Nanobody variants against the Vibrio cholerae protein VC_A0354

The target is the UPF0157 protein VC_A0354 from Vibrio cholerae serotype O1.

Target sequence: MSRGGFGGLCLGLVVMRCQPLRRALCLLGDNMQFYKADEYQASCENLYRKYELEIAALLPDASIEHIGTSSIPNAVSKGDLDILVGVNGKELENAVKLLSTLGFNEKSDTLRTPELCMLENSSGEDVAFQVVANGSEFEFFVGFRDKLRKNPELVQRYNELKISCTGWSHEEYRRKKSAFIERVLGQA

Starting nanobody sequence: QVQLVESGGGLVQPGGSLRLSCAASGFTLSDYITTWVRQAPGKGPEWIAVILRNGKTYRTDSTKGRFTISRDNAKNTLYLQMTSLKPEDTALYYCAKFDPYIGDGSFAYRGPGTQVTVSS

Predicted starting complex, target first:
């Protein structure tokens, strides 16, 4: 359950550290630190393209999307990379098994259903896969990304919230983030 | 104000049953994916059961089919029916709204929980 550096794959390890202070955020008692888009997004995009190719090689029929804040222009972020891997629901368990060969294992403290499985890098690299069943309600990760991509003023307000939470615990930040998004965006 | 308030916990003997309730206010439960989660002392949160907006449900294998989630839309209330309770089921049980905008599947938006204690 660590999010430290990745061992075992030489070239991918450097790119997997999209955020310069990721190890500090993975230490016990981590406090929130945020990076401006120009500090991390190019590295995240390169890492996304690397994993896109690796996932496609294992799962040629999968839908692969860059999601999360690193996929949103000008967003401040912890620098983590989230990738949506959309598969036929009947194939989700097999897809999870195949993706484990890339060093990604199920994250135990998240919702896990036959239609949703979050995988994290076993070496603690800040990359996560959201494996979702096509047509399921869990495709909403793309909707979140697209909503923010269309609303630069909302992104600016979201960035200000994140920066105001610098030094907060992960749990405190998540609660503040959730409350802000509910209040501003409205959620159906 | 968005609120989730759990009730129905308590002390119960092994083999017993409880029905937990989660009353929601400030939002319509059926508009969201909602879950029951438990957390034992010193452990991380464990999701137990989830109900989707369309009413489809899933439950964790770890409870071996003993716990069933349901939703009463008229009362805006989520339920967890627990049967054949065991000492390892002792935990704080809370309901949580799955928030897609958090992006990590966490259970951050939740009620304060109701304690279930299974012992002789």
């Amino acid at each position: 359950m660590s999010r430290g550096g990745f061992g075992g794959l030489c070239l991918g390890l450097v790119v997997m550290r999209c955020q310069p202070l990721r190890r500090a955020l993975c230490l016990l008692g981590d406090n929130m630190q945020f990076y401006k888009a120009d500090e991390y997004q190019a590295s995240c995009e390169n890492l996304y393209r690397k994993y896109e190719l690796e996932i496609a090689a294992l799962l040629p029929d999968a839908s692969i999307e860059h999601i999360g804040t690193s996929s949103i222009p000008n967003a401040v972020s912890k620098g983590d990379l989230d990738i949506l891997v959309g598969v036929n629901g009947k194939e989700l368990e097999n897809a999870v098994k195949l993706l484990s060969t890339l060093g990604f294992n199920e994250k135990s403290d998240t919702l896990r259903t036959p239609e949703l499985c979050m995988l994290e890098n076993s070496s603690g690299e800040d990359v996560a896969f959201q494996v979702v069943a096509n047509g399921s309600e869990f495709e909403f990760f793309v909707g979140f990304r697209d909503k923010l991509r269309k609303n630069p003023e909302l992104v600016q307000r979201y960035n200000e919230l994140k920066i105001s939470c610098t030094g907060w615990s992960h749990e405190e930040y998540r609660r503040k983030k959730s409350a802000f998004i509910e209040r501003v965006l409205g959620q159906a | 104000q968005v609120q989730l308030v759990e009730s129905g916990g308590g002390l119960v003997q092994p083999g017993g049953s409880l029905r937990l309730s989660c009353a929601a206010s400030g939002f319509t439960l059926s508009d969201y994916i909602t879950t029951w989660v438990r957390q034992a002392p010193g452990k991380g949160p464990e999701w137990i059961a989830v109900i989707l907006r369309n009413g489809k449900t899933y439950r964790t294998d770890s409870t071996k089919g003993r716990f069933t989630i349901s939703r009463d839309n008229a009362k805006n209330t989520l339920y967890l029916q627990m049967t054949s309770l065991k000492p390892e089921d002792t935990a704080l049980y809370y309901c949580a709204k799955f928030d897609p905008y958090i992006g990590d599947g966490s259970f951050a938006y939740r009620g304060p929980g109701t304690q279930v204690t299974v012992s002789s």

All structures here are predicted, and every statement about binding is computed from them rather than measured.

1. Asp31Asn/Asn54Ser makes the modelled interaction stronger than in the starting nanobody. In CDR2, Ser54 keeps the backbone hydrogen bond that Asn54 makes to target Glu137 and adds another through its hydroxyl. Binder residue 31, in CDR1, has no steady contact in either form, so the extra bond is a plausible explanation, although the replacements are not tested separately. This variant becomes the parent, the design on which further replacements are made.

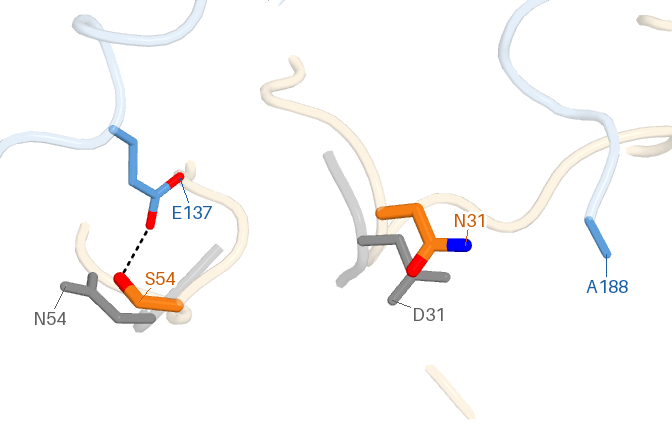
Asn54Ser and Asp31Asn are shown with target Glu137 and Ala188, with old side chains gray, new ones orange and target residues blue. Throughout, dashed lines are the polar contacts of just the one model drawn; the discussion ignores those that don't recur across predictions.

2. Phe98Tyr/Asp99Asn leaves the modelled interaction about the same. In CDR3, Phe98 lies against a hydrophobic patch of target Leu111, Leu116, Met118, Phe138 and Phe140, whereas the more polar tyrosine loses Leu116 and Met118. Binder Asn99 preserves the hydrogen bond to target Ser178 and adds packing there. Gains and losses may cancel in the shifted pose, and the parent is retained.

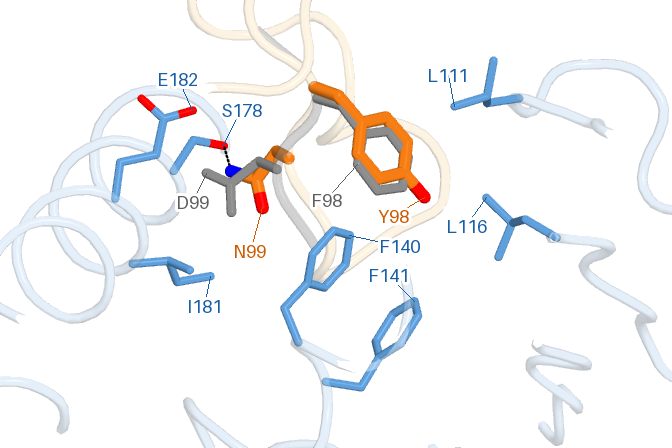
Phe98Tyr and Asp99Asn appear with target Leu111, Leu116, Phe140 and Ser178.

3. With Phe27Asn/Gly105Ile, the modelled interaction gets weaker. Binder residue 27, in CDR1, only grazes the target before and after. In CDR3, Ile105 exchanges glycine's faint contacts for a main-chain hydrogen bond with target Asp109 and packing against Leu111. Elsewhere, binder Pro45, Phe98 and Pro100 lose contact with target Asp109, Met118 and Phe141, respectively, which may outweigh the local gain.

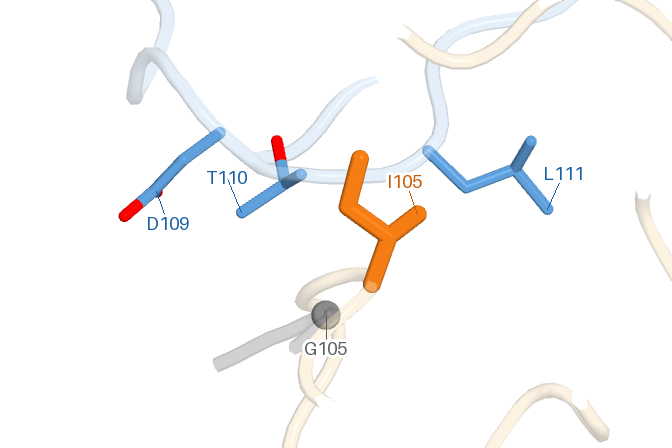
Gly105Ile is shown beside target Asp109, Thr110 and Leu111, with the old binder laid onto the new pose.

4. Ser54Asn/Phe98Tyr weakens the modelled interaction. Binder residue 54 gives up both hydrogen bonds to target Glu137, and Tyr98 holds only Leu111 of the target's hydrophobic patch. Binder Ile33 also leaves target Phe138. A polar anchor and nonpolar packing erode together, so either replacement could be responsible.

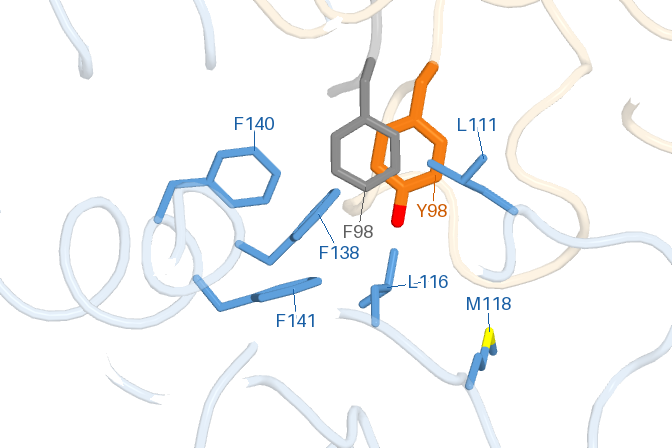
Phe98Tyr is drawn among target Leu111, Leu116, Met118, Phe138 and Phe140.

5. Ser54Asn/Tyr109Leu also gives a weaker modelled interaction. Binder Asn54 keeps the backbone bond to target Glu137 but lacks serine's side-chain bond. At the end of CDR3, Tyr109 rests on target Ser178, while the smaller leucine finds no steady partner. Asn54 is on the weaker side of all three comparisons with serine, which suggests that the short hydroxyl side chain suits this site.

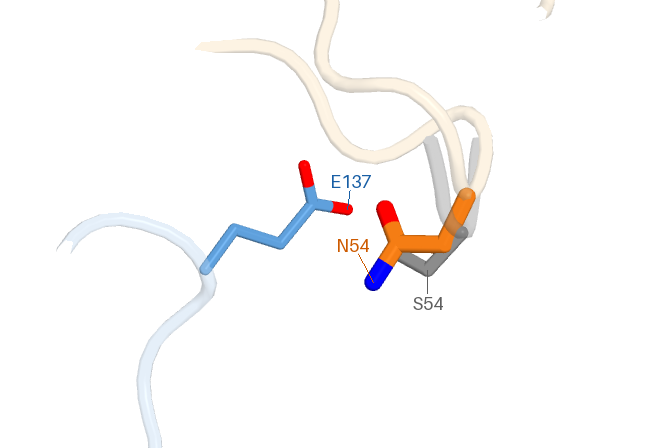
Ser54Asn is shown next to target Glu137.

6. For Tyr58Phe/Phe107Asp, the modelled interaction gets stronger. In CDR2, Phe58 loses tyrosine's hydrogen bond to target Glu115 but still covers Thr113, Pro114 and Glu115, so the hydroxyl seems dispensable. As the pose shifts, CDR3 residue 107 trades packing on target Thr110 for salt bridges with Lys78 and Lys177. Matching a carboxylate to these basic residues may explain the gain, though its effect is not isolated. Both replacements pass into the new parent.

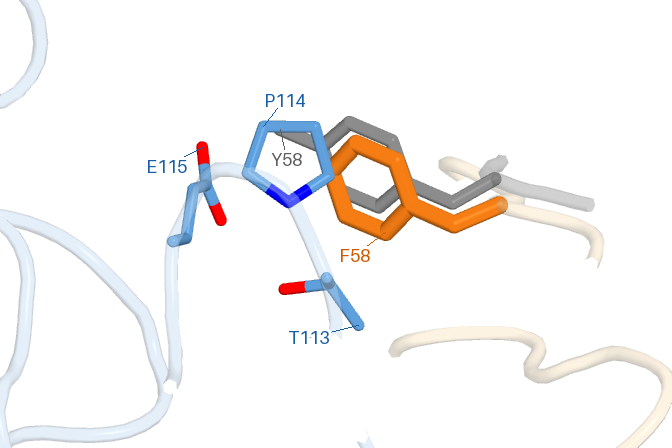
Tyr58Phe appears against target Thr113, Pro114 and Glu115.

7. Tyr32Phe/Asp104Pro is weaker in the model than this parent. Removing the hydroxyl from CDR1 residue 32 removes its hydrogen bond to target Glu182, although the ring stays in contact. In CDR3, Asp104 only brushes target Lys78 and Asp80, while proline settles against Asp82 and Gln130. The pose shifts, and binder Ile102 leaves target Lys177. The lost bond or proline's restricted backbone could contribute.

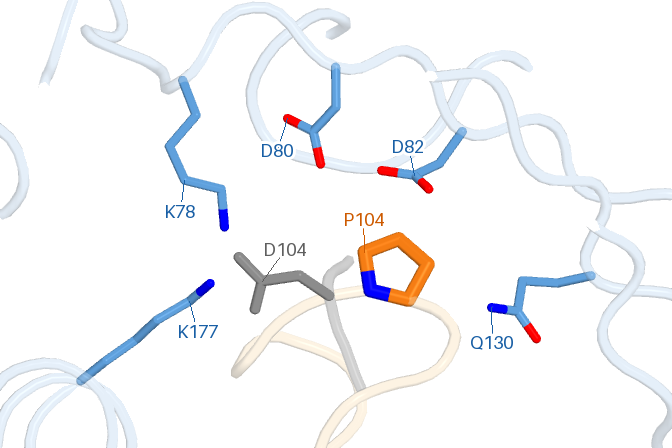
Asp104Pro is shown with target Lys78, Asp80, Asp82 and Gln130.

8. Asn31Trp/Gly103Lys lowers the predicted strength of the interaction. Both original residues have only marginal contacts. Binder Trp31 now meets target Gly186, and Lys103 in CDR3 forms salt bridges with target Asp80 and Asp126. However, the nanobody moves, its Tyr32 bonds to the backbone of target Glu182 instead of the side chain, and its Pro45 leaves target Asp109. Accommodating two large side chains may cost more than the new charge pairs return.

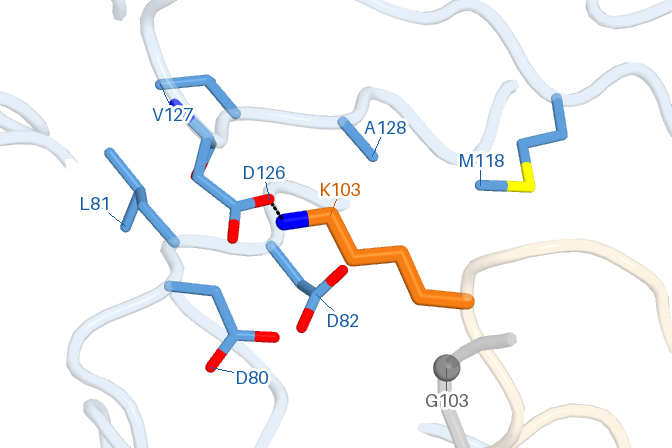
Gly103Lys is drawn near target Asp80, Met118 and Asp126, with the old binder superposed on the new pose.

9. Phe58His/Tyr101Gly makes the modelled interaction far weaker. In CDR3, Tyr101 nestles against target Phe140, Phe141 and Phe144, an aromatic cluster on a helix. Glycine loses all of this packing and makes only a backbone hydrogen bond to target Lys177. Binder His58 loses target Thr113, and in the altered pose binder Trp47 and Val50 leave target Leu111. Loss of the ring at 101 is probably the larger factor, but His58 may share the cost.

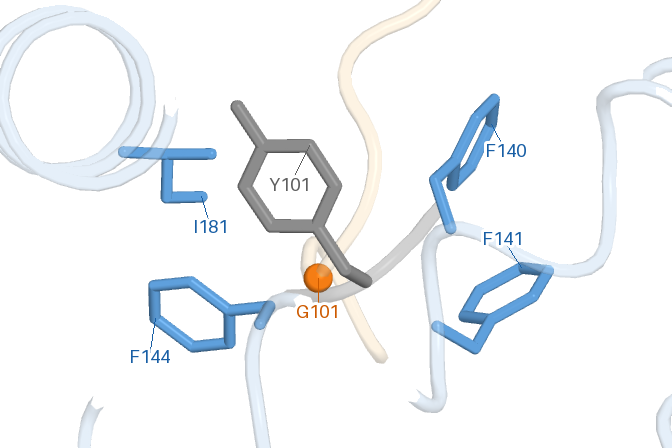
Tyr101Gly is shown with target Phe140, Phe141, Phe144 and Ile181.

10. With Phe58His/Asp107Glu, the modelled interaction weakens. The smaller, more polar ring of binder His58 touches target Thr113 and Pro114 but misses Glu115. Binder Glu107, one methylene longer than aspartate, keeps the salt bridge to target Lys78 and loses the one to Lys177, while picking up contacts with Gly4 and Arg174. Keeping a ring and a negative charge is apparently not enough when their shapes change.

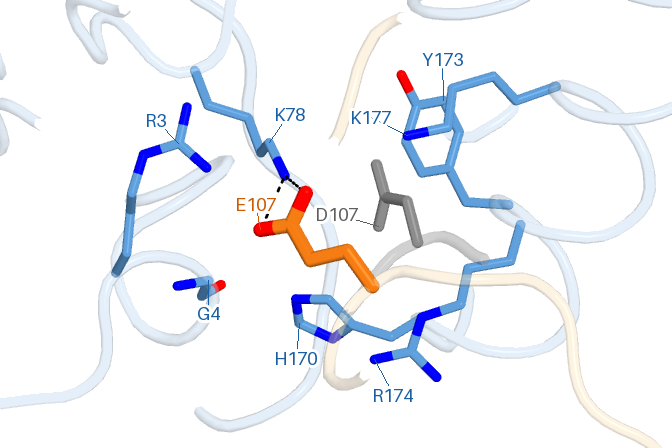
Asp107Glu appears with target Gly4, Lys78, Arg174 and Lys177.

11. Asp99Asn/Tyr109Trp brings no clear change in predicted strength. Binder Asn99 turns a glancing contact with target Ser178 into a hydrogen bond. Binder residue 109 moves from target Arg175 and Ser178 to Ala179, and as tryptophan it bonds to Glu182. Meanwhile binder Tyr32 loses its own hold on Glu182, so contacts along this helix seem merely redistributed. The parent stays.

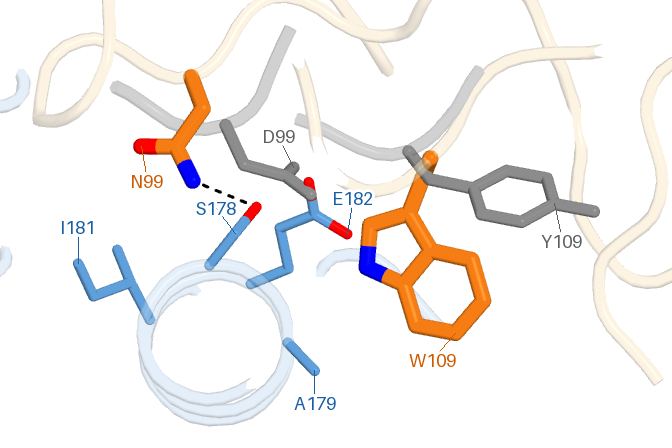
Tyr109Trp and Asp99Asn are shown with target Ser178, Ala179 and Glu182, the old binder overlaid on the new pose.

12. Tyr32Phe/Gly103Asn/Asp104Pro is about level with the parent in the model. Binder Phe32 again lacks the bond to target Glu182, Asn103 only skims target Lys107 and Met118, and Pro104 now lies on target Thr110 and Leu111. The sole difference from the weaker variant 7 is Asn103, which therefore appears helpful in this setting, perhaps by repositioning the loop. The variant is not carried forward.

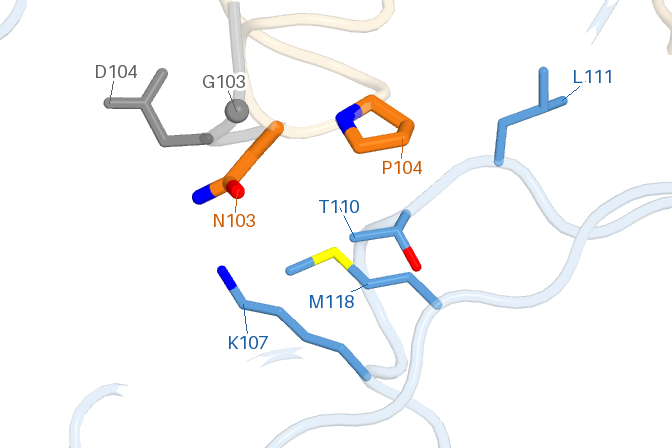
Asp104Pro and Gly103Asn appear with target Lys107, Thr110, Leu111 and Met118, the old binder laid onto the new pose.

13. After Tyr32Thr/Phe98Trp, the modelled interaction is essentially unchanged. Binder Trp98 covers target Leu111, Leu116 and Phe138 just as phenylalanine does, suggesting that the patch accepts a larger ring. The short binder Thr32 scarcely reaches target Glu182, but a new hydrogen bond from binder Asp99 to target Ser178 may compensate. Neither replacement is kept.

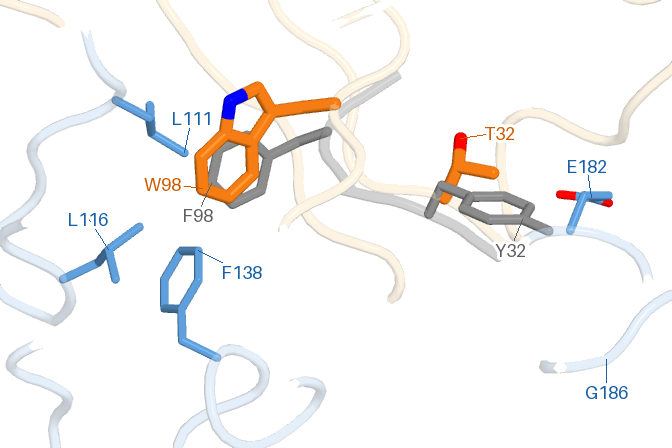
Phe98Trp and Tyr32Thr are drawn with target Leu111, Leu116, Phe138 and Glu182.

14. Tyr32Phe/Phe98Tyr/Asp99Ser roughly matches the parent in predicted strength. Binder Phe32 exchanges the hydrogen bond to target Glu182 for added packing on Gln187 and Ala188. Binder Tyr98 once more loses target Leu116, while Ser99 gains a hydrogen bond to target Ser178. These changes appear to balance, and the parent stands.

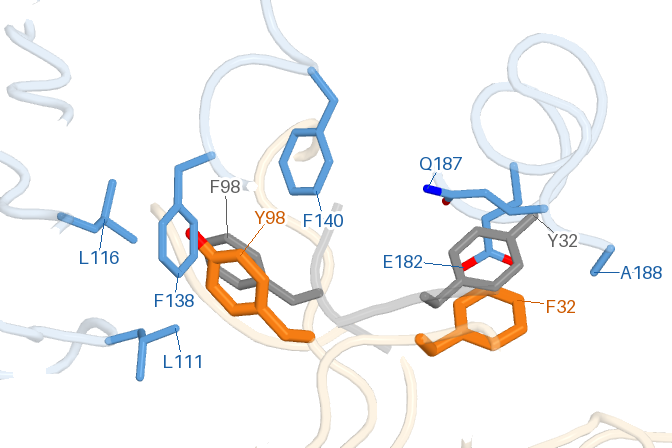
Phe98Tyr and Tyr32Phe are shown with target Leu111, Leu116, Phe138, Glu182 and Gln187.

15. Phe27Asn/Asp99Gln has little effect on the modelled interaction. Binder Phe27 touches target Glu182 in this parent, and asparagine gives up that contact. The longer, neutral Gln99 of the binder rests on target Ser178 and bonds to Glu182, while binder Tyr32 loses its bond there. One donor seems to stand in for another, and the variant is not adopted.

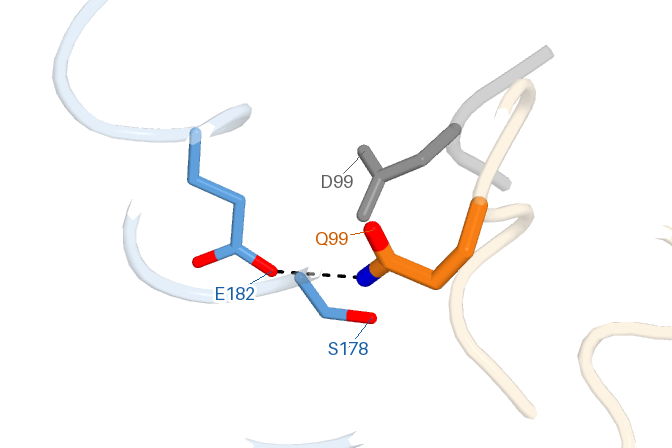
Asp99Gln appears beside target Ser178 and Glu182.

16. Tyr32Phe/Phe98Tyr/Asp104Ser yields a weaker modelled interaction. As in variant 14, binder residues 32 and 98 lose the bond to target Glu182 and the contact with target Leu116. Binder Ser104 gains packing and a hydrogen bond at target Leu111. Comparing the two variants suggests that an aspartate is better exchanged for serine at 99 than at 104, although the contacts do not show why.

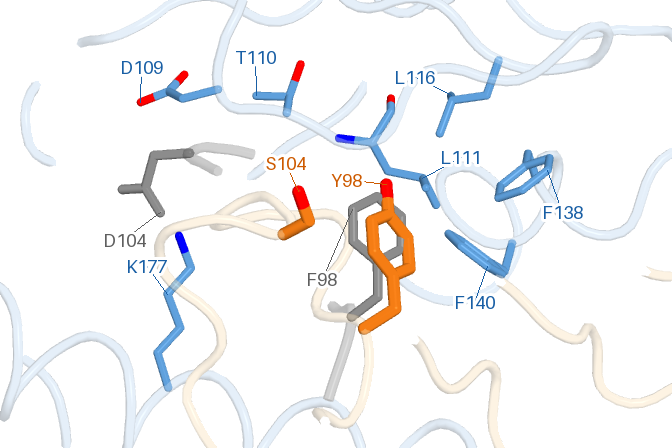
Phe98Tyr and Asp104Ser are drawn with target Leu111, Leu116, Phe138 and Phe140.

17. Asp99Ser/Gly103Asn/Gly105Leu makes the modelled interaction slightly stronger. Three CDR3 positions with little or no contact now engage the target. Ser99 bonds to target Ser178, Asn103 bonds to target Gln130 and touches Met118, and Leu105 lies along target Asp109 and Thr110, with a main-chain bond to Asp109. The shifted pose costs binder Tyr32 its bond to target Glu182 and binder Arg53 its salt bridge to target Glu137, which may explain the small margin. All three replacements are kept, with none individually credited.

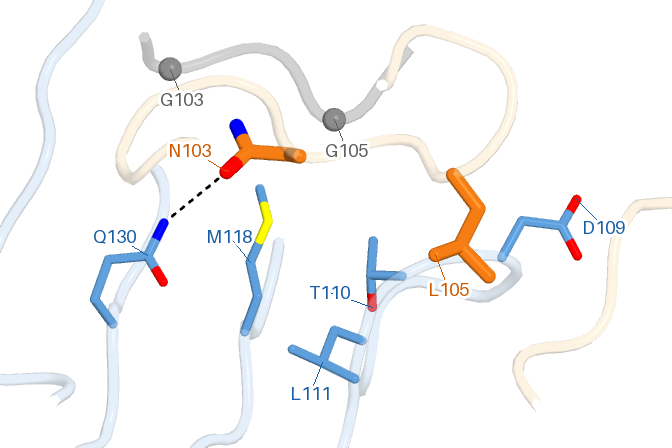
Gly103Asn and Gly105Leu are shown with target Asp109, Thr110, Met118 and Gln130, the old binder superposed on the new pose.

Variant 17 ranks best overall and carries Asp31Asn/Asn54Ser/Tyr58Phe/Asp99Ser/Gly103Asn/Gly105Leu/Phe107Asp. Its modelled interaction is far stronger than that of the starting nanobody, and its interface is predicted with moderate confidence.

Final sequence: QVQLVESGGGLVQPGGSLRLSCAASGFTLSNYITTWVRQAPGKGPEWIAVILRSGKTFRTDSTKGRFTISRDNAKNTLYLQMTSLKPEDTALYYCAKFSPYINDLSDAYRGPGTQVTVSS

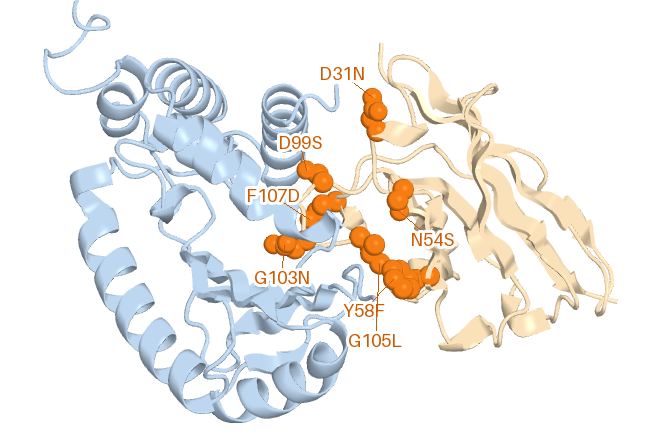
The whole final complex is shown with the target pale blue, the binder pale orange and side chains that differ from the start as orange spheres.

The predictions favor a binder with an aromatic core. Binder Phe98 covers target Leu111, Leu116, Phe138 and Phe140, and Tyr101 meets target Phe141, Phe144 and Ile181. Binder Ile33, Trp47, Val50 and Leu52 extend this nonpolar surface, and Phe58 lies on the target loop around Pro114.

Around the core, they favor short polar side chains: Ser54 for target Glu137 and, more tentatively, Ser99 for target Ser178 and Asn103 for target Gln130. Binder Asp107 faces a basic region, pairing with target Arg174 in the final pose, while binder Lys56 and Lys97 pair with target Glu115 and Glu182.

Although the replacements come in combinations, the predictions argue most against removing the binder's ring at 101, and also against Asn54, His58 and Tyr98, the last of which always loses target Leu116. New contacts, even salt bridges such as those of binder Lys103, do not ensure a stronger predicted interaction and must be weighed against what the rest of the interface gives up.